# Design review: a minibinder against p-hydroxycinnamoyl CoA hydratase/lyase

The target was p-hydroxycinnamoyl CoA hydratase/lyase.

Target sequence: MTETAESRASSPASRELGTWKTVRATVENGIAWVVLNRPDKRNCMSPTLNDEMLDVLDTVSLDSEARVLVLTGAGEAFSAGMDLKEFFRDTDALSQVERDIVQRSAFEWQGPRLRKFPLPTIAMVNGYCFGGAFLPMSNCDIAVAADDATFGLSEVNWGIIPGGNVPLAVVHTMTPRAAMYYSITGETFDGRTAAATGLVTESVPRDNLRARVLEIAEMLKSKNTTIVRGTKETIRHLRSMGWTEGENYINAKFAEALFSDTEGGRAKGLRQFLDEKSIRPGLEAYRA

Starting binder sequence: MTKEEKLIKLFQAMVKHLKEKHGDATPQDYAMLAMAFESFWMSVIYTGEAEDILDEMFEEYVG

Co-folded model of the target and the binder:
């Protein structure tokens, strides 16, 4: 304990969620700050970082105080993408099965674990965001970039198509014209362009970035968690549905959220209405 | 040789290495190589970092 008696009387509100080599995670006033913490490597995502992020996400999801997750990078970058040296040179002696295991952590945390995260997620894109970094950024629910953050997909400049799941991030977020232009020209672009094209939710001047993210997080903290989770799951699934299928899905998710939310959705008239008409037996099975 | 030319040759050599040393490498192995090489390309060309790593890996894989 490094606090003095005066410091103890004014103890910081921030609480460390654990100890990791490549990630720092704290919770403060209901906001879990998850910081990619290899700033001298521009937060390149190594095998160790990918493994740690799985543990970090689990830890945040189990924390009783966390209501919103903010993902960001230490220093000048959000993330420059995957770490070539540590992924390939340092794993070159591994078998194909062992390489699959190493790669699985990246695939999981950057994709489905973030997309399905039980709390709302905000990517605070504080700087460079290249290549593979598009995945965790786009798989957060909301992304806010500094106006001067730099984005890029350079594969065409050196004669290959983009690898992995990065084209999915681009196609699912950007307008069709922008997705095509930046993928086939390899031109870098700033946070203003990222916002204008839909890759991120908005951009703001760098000095305002943290304040704007906090403002959004405060709005989310005030919402019923079960309702927010149900809403974000609904929005994500509807993208692959026709109108009629979507209507049915929406109705089922609405009913599920009302029966699952004991703190908010069961109050007053709606709870009275549902209780008087009895619980619908199929809803419990439908959750699966 | 420009940095770009070195990088292209390095990528080609790493693809060849993957095929020769890991004969059962999957499309996912090549996709992961491409994703990681994108990050490396941007670090070298755009930020000016990692040039010493480029020289080291160039000697190792191309050399």
């Amino acid at each position: 304990m490094t606090e003095t008696a005066e410091s103890r009387a004014s103890s910081p509100a921030s609480r460390e969620l654990g100890t990791w080599k490549t990630v720092r995670a704290t919770v403060e006033n209901g906001i879990a700050w998850v910081v990619l913490n290899r700033p001298d490597k521009r937060n390149c995502m190594s095998p160790t970082l990918n493994d740690e992020m799985l543990d970090v996400l689990d830890t945040v999801s189990l924390d009783s105080e966390a209501r919103v997750l903010v993902l960001t990078g230490a220093g000048e970058a959000f993330s420059a993408g995957m770490d070539l040296k540590e992924f390939f040179r340092d794993t070159d002696a591994l078998s194909q099965v062992e390489r699959d295991i190493v790669q699985r952590s990246a695939f999981e945390w950057q994709g489905p674990r973030l997309r399905k995260f039980p709390l709302p997620t905000i990517a605070m894109v504080n700087g460079y965001c290249f290549g593979g970094a598009f995945l965790p950024m786009s798989n957060c629910d909301i992304a806010v970039a500094a106006d001067d953050a730099t984005f890029g997909l350079s594969e065409v400049n050196w004669g290959i198509i983009p690898g992995g799941n990065v084209p999915l991030a681009v196609v699912h977020t950007m307008t069709p014209r922008a997705a095509m232009y930046y993928s086939i020209t390899g031109e870098t672009f700033d946070g203003r362009t990222a916002a204008a094209t839909g890759l991120v939710t908005e951009s703001v001047p760098r000095d305002n970035l943290r304040a704007r993210v906090l403002e959004i997080a405060e709005m989310l903290k005030s919402k019923n968690t079960t309702i927010v989770r149900g809403t974000k799951e609904t929005i994500r699934h509807l993208r692959s549905m026709g109108w009629t299928e979507g209507e049915n899905y929406i109705n089922a998710k609405f009913a599920e959220a009302l029966f699952s939310d004991t703190e908010g959705g069961r109050a007053k008239g709606l709870r009275q209405f549902l209780d008087e008409k009895s619980i619908r037996p199929g809803l419990e099975a439908y959750r699966a | 040789m420009t940095k770009e030319e070195k990088l292209i040759k390095l990528f080609q050599a790493m693809v060849k290495h993957l095929k020769e040393k890991h004969g059962d490498a999957t499309p996912q192995d090549y996709a992961m190589l491409a994703m990681a090489f994108e990050s490396f390309w941007m670090s070298v060309i755009y930020t000016g970092e990692a040039e010493d790593i480029l020289d080291e890996m160039f000697e190792e894989y191309v050399g």

All structures and binding outcomes here were predicted by computation, and none was measured.

## Design 1

Changing methionine 35 to leucine, glutamate 38 to aspartate and glutamate 56 to arginine was predicted to be unfavorable for binding. In binder helix 2, Leu35 kept the methionine's partners, but the shorter Asp38 lost packing against target Leu153 and a hydrogen bond to the Glu155 backbone. In helix 3, Arg56 gave up a salt bridge to target Arg89. Either loss could have mattered, and the starting sequence remained the baseline.

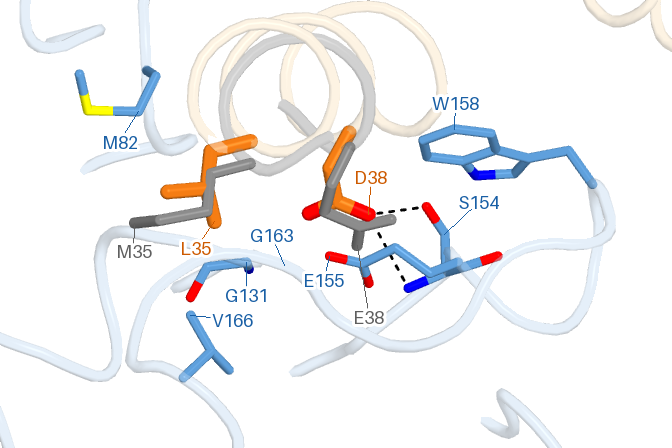
Glutamate 38 to aspartate and methionine 35 to leucine, with old side chains gray, new ones orange, and target residues including Met82, Ser154 and Glu155 blue. The close-ups each come from a single predicted structure, whose polar contacts are dashed; the text goes by what most predictions agree on, which may be fewer bonds.

## Design 2

The alanine 36 to glutamate variant kept about the same predicted affinity. This helix 2 position still touched target Met82 and Leu84, traded Phe88 for Phe87, and gained hydrogen bonds to the Asp83 and Leu84 backbone. The cost of partly burying a charge may have offset those bonds, and the substitution was not kept.

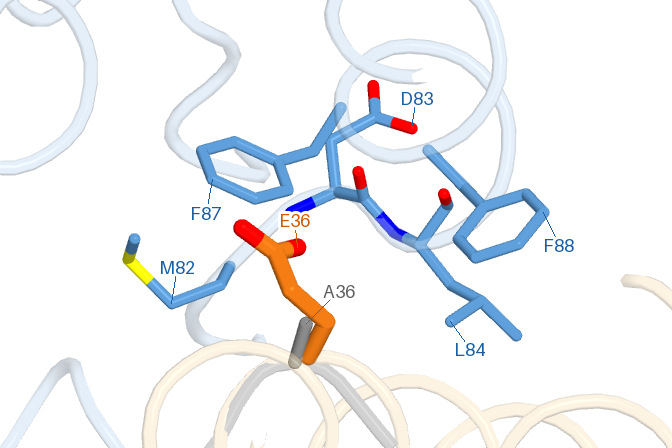
Alanine 36 to glutamate, beside target Met82, Asp83, Leu84, Phe87 and Phe88.

## Design 3

Owing to the substitution of methionine 14 to leucine, the modelled complex strengthened. From helix 1, methionine had touched target Leu84, whereas leucine reached both Leu84 and Phe88. The branched, less flexible side chain probably fitted this hydrophobic patch better. This design became the baseline.

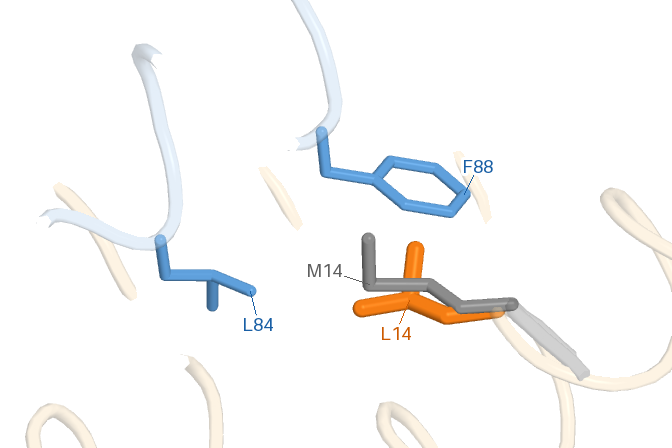
Methionine 14 to leucine, with target Leu84 and Phe88.

## Design 4

Glutamine 28 to glutamate, phenylalanine 37 to methionine and serine 39 to glutamine, all on helix 2, sent predicted binding far below the baseline. The binder could not be placed reliably, leaving only the old contacts as clues. Gln28 had hydrogen-bonded to target Asp100 and Gln103, Phe37 had rested against Leu84 and Trp158, and Ser39 had bonded to the Ala80 and Met82 backbone. Repulsion from Asp100, lost aromatic packing and crowding at the serine's site were all plausible causes. The baseline stood.

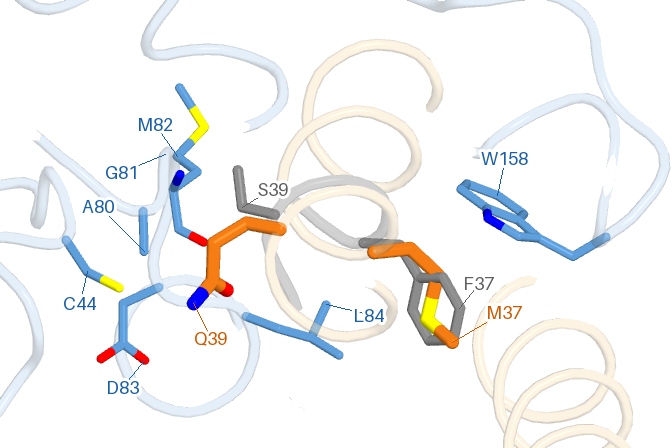
Serine 39 to glutamine and phenylalanine 37 to methionine, near target Ala80, Met82, Leu84 and Trp158.

## Design 5

Methionine 42 to glutamate was computed to be unfavorable for binding and was dropped. Met42, in helix 2, had lain against target Phe130, Gly152 and Ser154. The variant gave no dependable structure, but a carboxylate was probably a poor replacement for a nonpolar side chain beside an aromatic ring.

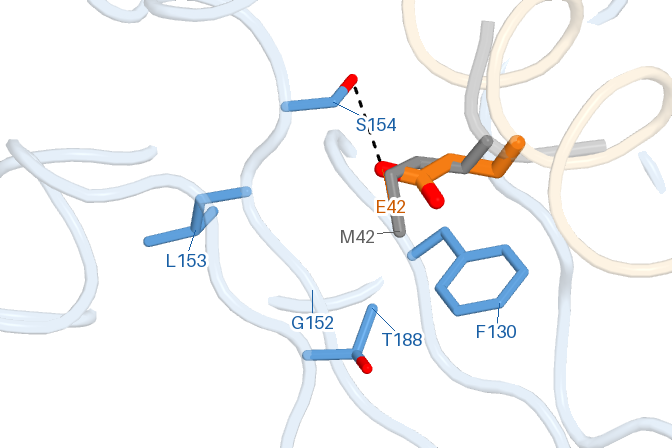
Methionine 42 to glutamate, with target Phe130, Gly152 and Ser154.

## Design 6

The variant combining methionine 32 to phenylalanine, alanine 36 to glutamate and serine 43 to leucine gained greatly in predicted affinity. Along helix 2, Phe32 kept target Met82, Phe87, Gln103 and Phe107 and added Ala106, while Glu36 added Asp83 and Phe87. Leu43 settled against target Arg42 and Ala80, where serine had only grazed the surface. Fuller hydrophobic packing at 32 and 43 seemed a likely explanation, since Glu36 alone had been neutral, but neither was tested separately. All three entered the baseline.

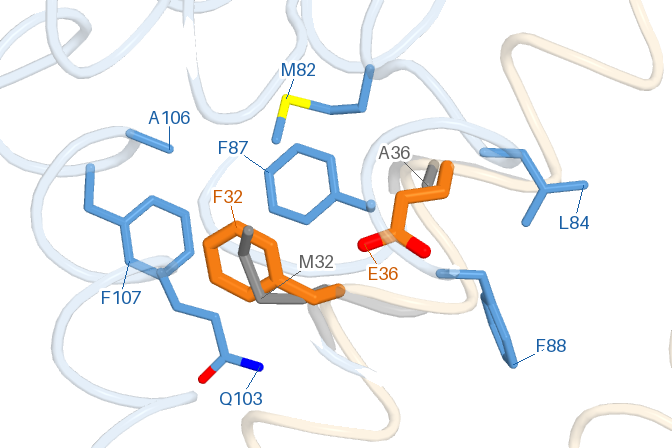
Methionine 32 to phenylalanine and alanine 36 to glutamate, among target Met82, Leu84, Phe87, Ala106 and Phe107.

## Design 7

With phenylalanine 11 to isoleucine and glutamate 38 to asparagine, the complex was predicted to weaken sharply, and its geometry became uncertain. Phe11, in helix 1, had covered target Trp158 and Ile160. Glu38 had hydrogen-bonded to target Ser154, Trp158 and the backbone of Ser154 and Glu155. A shorter, neutral amide may have failed to sustain that network, while isoleucine offered less surface than the ring. Neither was retained.

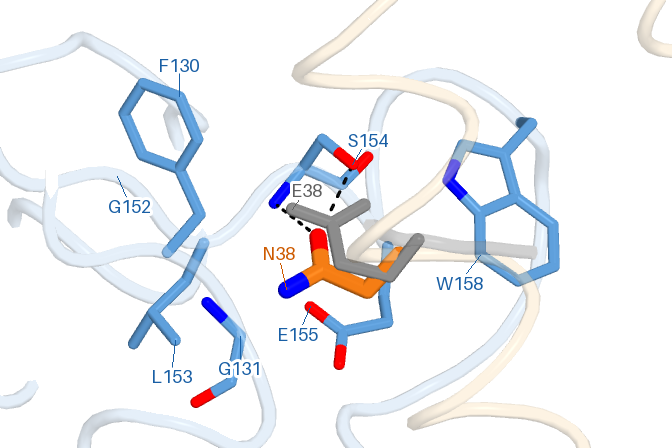
Glutamate 38 to asparagine, with target Ser154, Glu155 and Trp158.

## Design 8

Glutamate 36 to alanine and glutamate 38 to aspartate on the binder left predicted binding flat against the baseline, which stayed unchanged. Ala36 lost target Asp83 and Phe87 but held Met82 and Leu84. Asp38 still hydrogen-bonded to target Ser154, though no longer to Trp158 or Glu155. A shorter acid thus seemed tolerable here, suggesting that the other substitutions contributed to the loss in design 1.

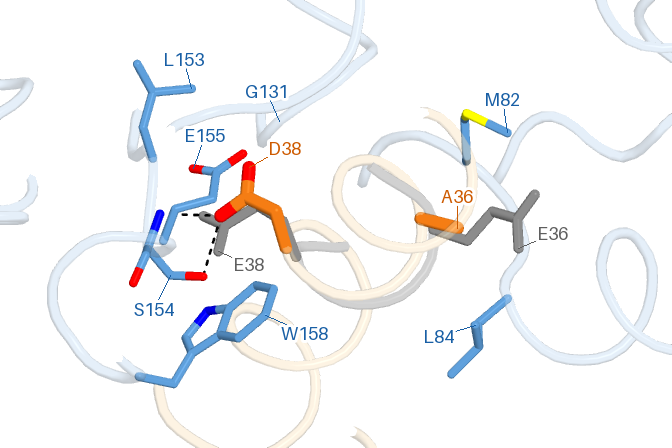
Glutamate 38 to aspartate and glutamate 36 to alanine, near target Met82, Leu84, Ser154 and Glu155.

## Design 9

Aspartate 24 to serine was unfavorable for predicted binding. From the loop before helix 2, Asp24 had contacted target Gln96 and formed a salt bridge with Arg99, and serine hardly reached either. Binder His22 and Gln28 also lost hydrogen bonds to target Asp92 and Asp100, respectively. The charge pair may have steadied this polar region, and Asp24 stayed.

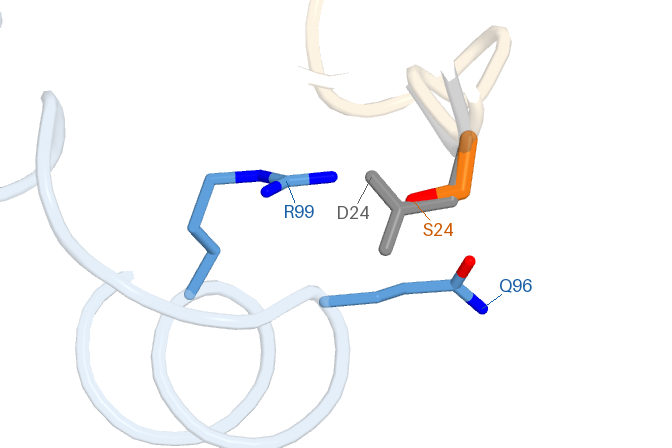
Aspartate 24 to serine, beside target Gln96 and Arg99.

## Design 10

The variant with aspartate 29, threonine 47 and glutamate 56 each changed to tryptophan lost heavily in predicted affinity and was set aside. No trustworthy binding mode emerged. Asp29 and Glu56 had formed salt bridges with target Arg99 and Lys85, respectively, and Thr47 had sat against Tyr128 and Phe130. Bulky, neutral rings could not replace those charge pairs and may also have clashed.

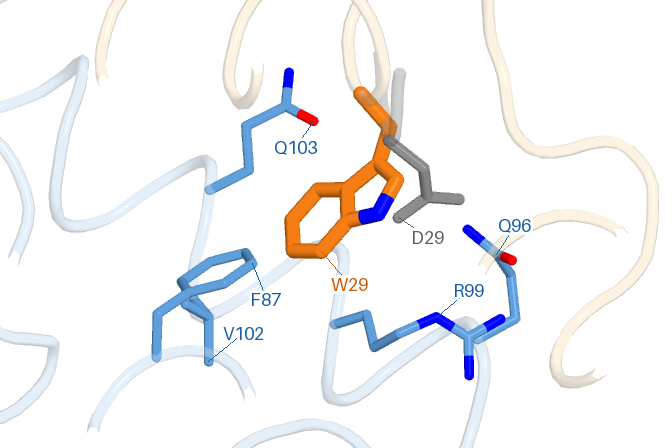
Aspartate 29 to tryptophan, with target Phe87, Arg99 and Gln103.

## Design 11

Owing to leucine 14 to histidine and glutamate 36 to phenylalanine, the modelled complex weakened severely, and the new contacts could not be established. Histidine brought polarity to where Leu14 had met target Leu84 and Phe88. Phenylalanine may have overfilled the space Glu36 had occupied against target Met82, Asp83, Leu84 and Phe87. Both were discarded.

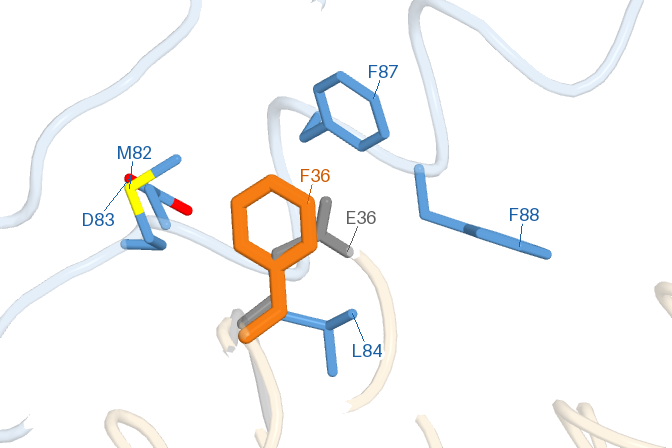
Glutamate 36 to phenylalanine, among target Met82, Asp83, Leu84 and Phe87.

## Design 12

Glutamine 28 to phenylalanine and threonine 47 to leucine on the binder brought predicted binding down from the baseline. Phe28 touched target Gln103, Arg104 and Phe107 but forfeited the hydrogen bonds to Asp100 and Gln103. Leu47 kept target Tyr128 and Phe130 and added Arg42. The extra packing apparently did not repay the lost polar interactions, and neither substitution was kept.

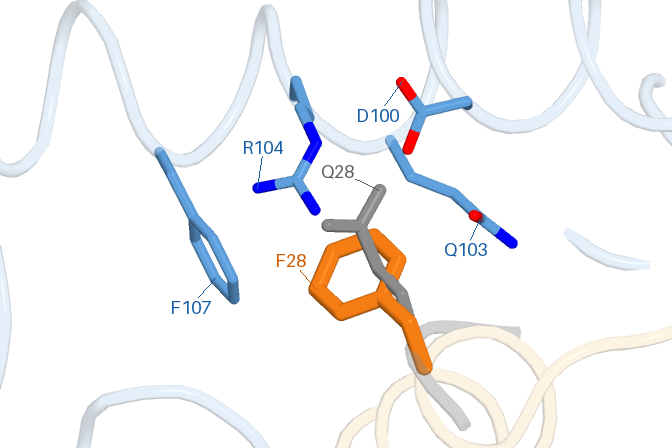
Glutamine 28 to phenylalanine, with target Asp100, Gln103, Arg104 and Phe107.

## Design 13

Together, aspartate 24 to tryptophan, glutamine 28 to lysine and glutamate 36 to tryptophan were predicted to be highly unfavorable for binding. The binder's placement was unresolved. The substitutions removed the acid paired with target Arg99, replaced the amide bonded to Asp100 and Gln103, and again put a large ring at binder position 36. Any of these could have contributed, and the baseline held.

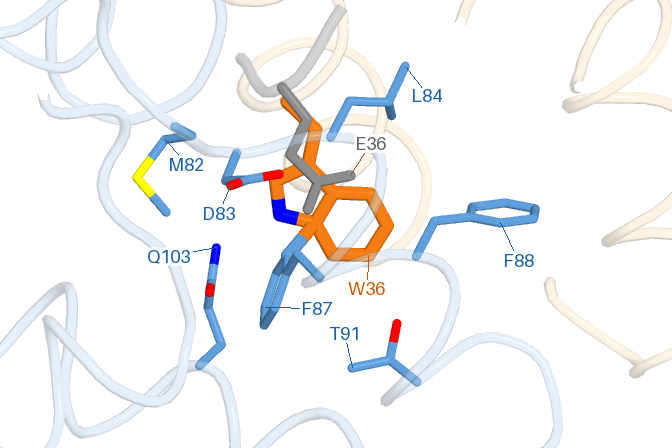
Glutamate 36 to tryptophan, near target Met82, Leu84, Phe87 and Phe88.

## Design 14

The variant with phenylalanine 40 to isoleucine and methionine 57 to phenylalanine gained predicted affinity. In helix 2, Ile40 preserved the contact with target Leu84. In helix 3, Phe57 kept target Leu84 and Lys85 and extended to Phe88 and Arg89. Nearby, binder Leu18 gained contact with Phe88, while binder Leu14 and Phe37 lost Leu84. The smaller residue at 40 may have made room for the new ring, and the pair joined the baseline together.

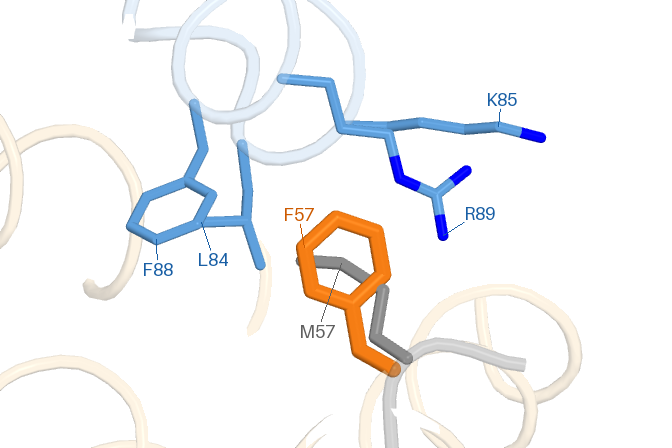
Methionine 57 to phenylalanine, with target Leu84, Lys85, Phe88 and Arg89.

## Design 15

With leucine 14 to tyrosine, phenylalanine 32 to tryptophan and tyrosine 46 to serine, the complex was expected to weaken greatly. No reliable arrangement was found. Leu14 had touched target Phe88, and Phe32 had sat among Met82, Phe87 and Phe107, so larger residues may have crowded both sites. Serine probably also fell short of target Thr188, which Tyr46 had reached. None was carried forward.

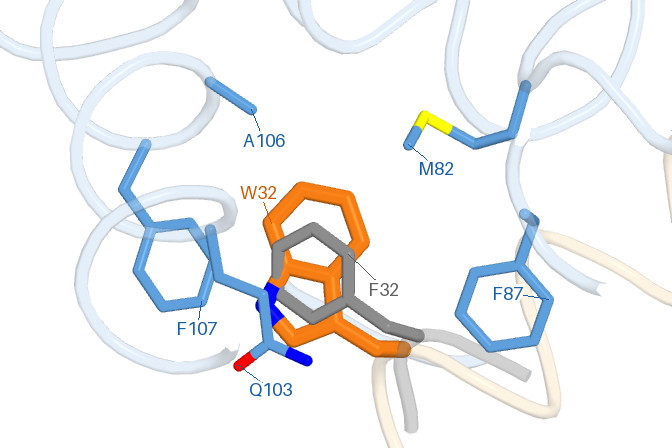
Phenylalanine 32 to tryptophan, among target Met82, Phe87, Gln103, Ala106 and Phe107.

## The resulting binder

Design 14 was the best overall, with predicted binding far better than the start. It carried Leu14, Phe32, Glu36, Ile40, Leu43 and Phe57 as its substitutions.

Final binder sequence: MTKEEKLIKLFQALVKHLKEKHGDATPQDYAFLAMEFESIWMLVIYTGEAEDILDEFFEEYVG

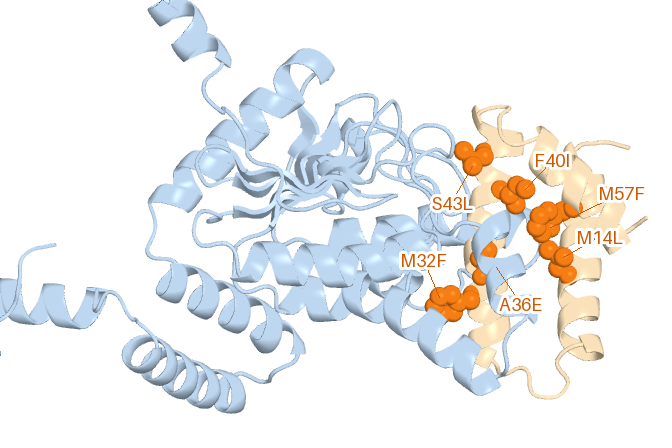
The whole final complex, with the target pale blue, the binder pale orange and side chains that differ from the start as orange spheres.

## What this target wants from a binder

The predictions favored well-fitted hydrophobic side chains, with helix 2 carrying most of the interface. Binder Phe32 occupied the site around target Met82, Phe87 and Phe107, while binder Leu14, Ile40 and Phe57 covered the Leu84 and Phe88 patch. Binder Phe11 and Phe37 met target Trp158, Met42 met Phe130, and Leu43 met Arg42 and Ala80. Of these positions, only 14 and 42 were tested alone.

Among polar residues, the predictions favored an acid at binder position 24 for target Arg99, and glutamate or possibly aspartate at 38 for Ser154. Combined substitutions gave less direct support for keeping binder Gln28, the small Ser39, and the acids at 29 and 56 that faced the target's basic residues.

The predictions argued against a negative charge at 42 and against trading hydrogen bonds or salt bridges for bulk. Position 36 accepted alanine or glutamate, but every design with an aromatic residue there, a polar ring at 14 or an added tryptophan fared far worse, although each also carried other substitutions.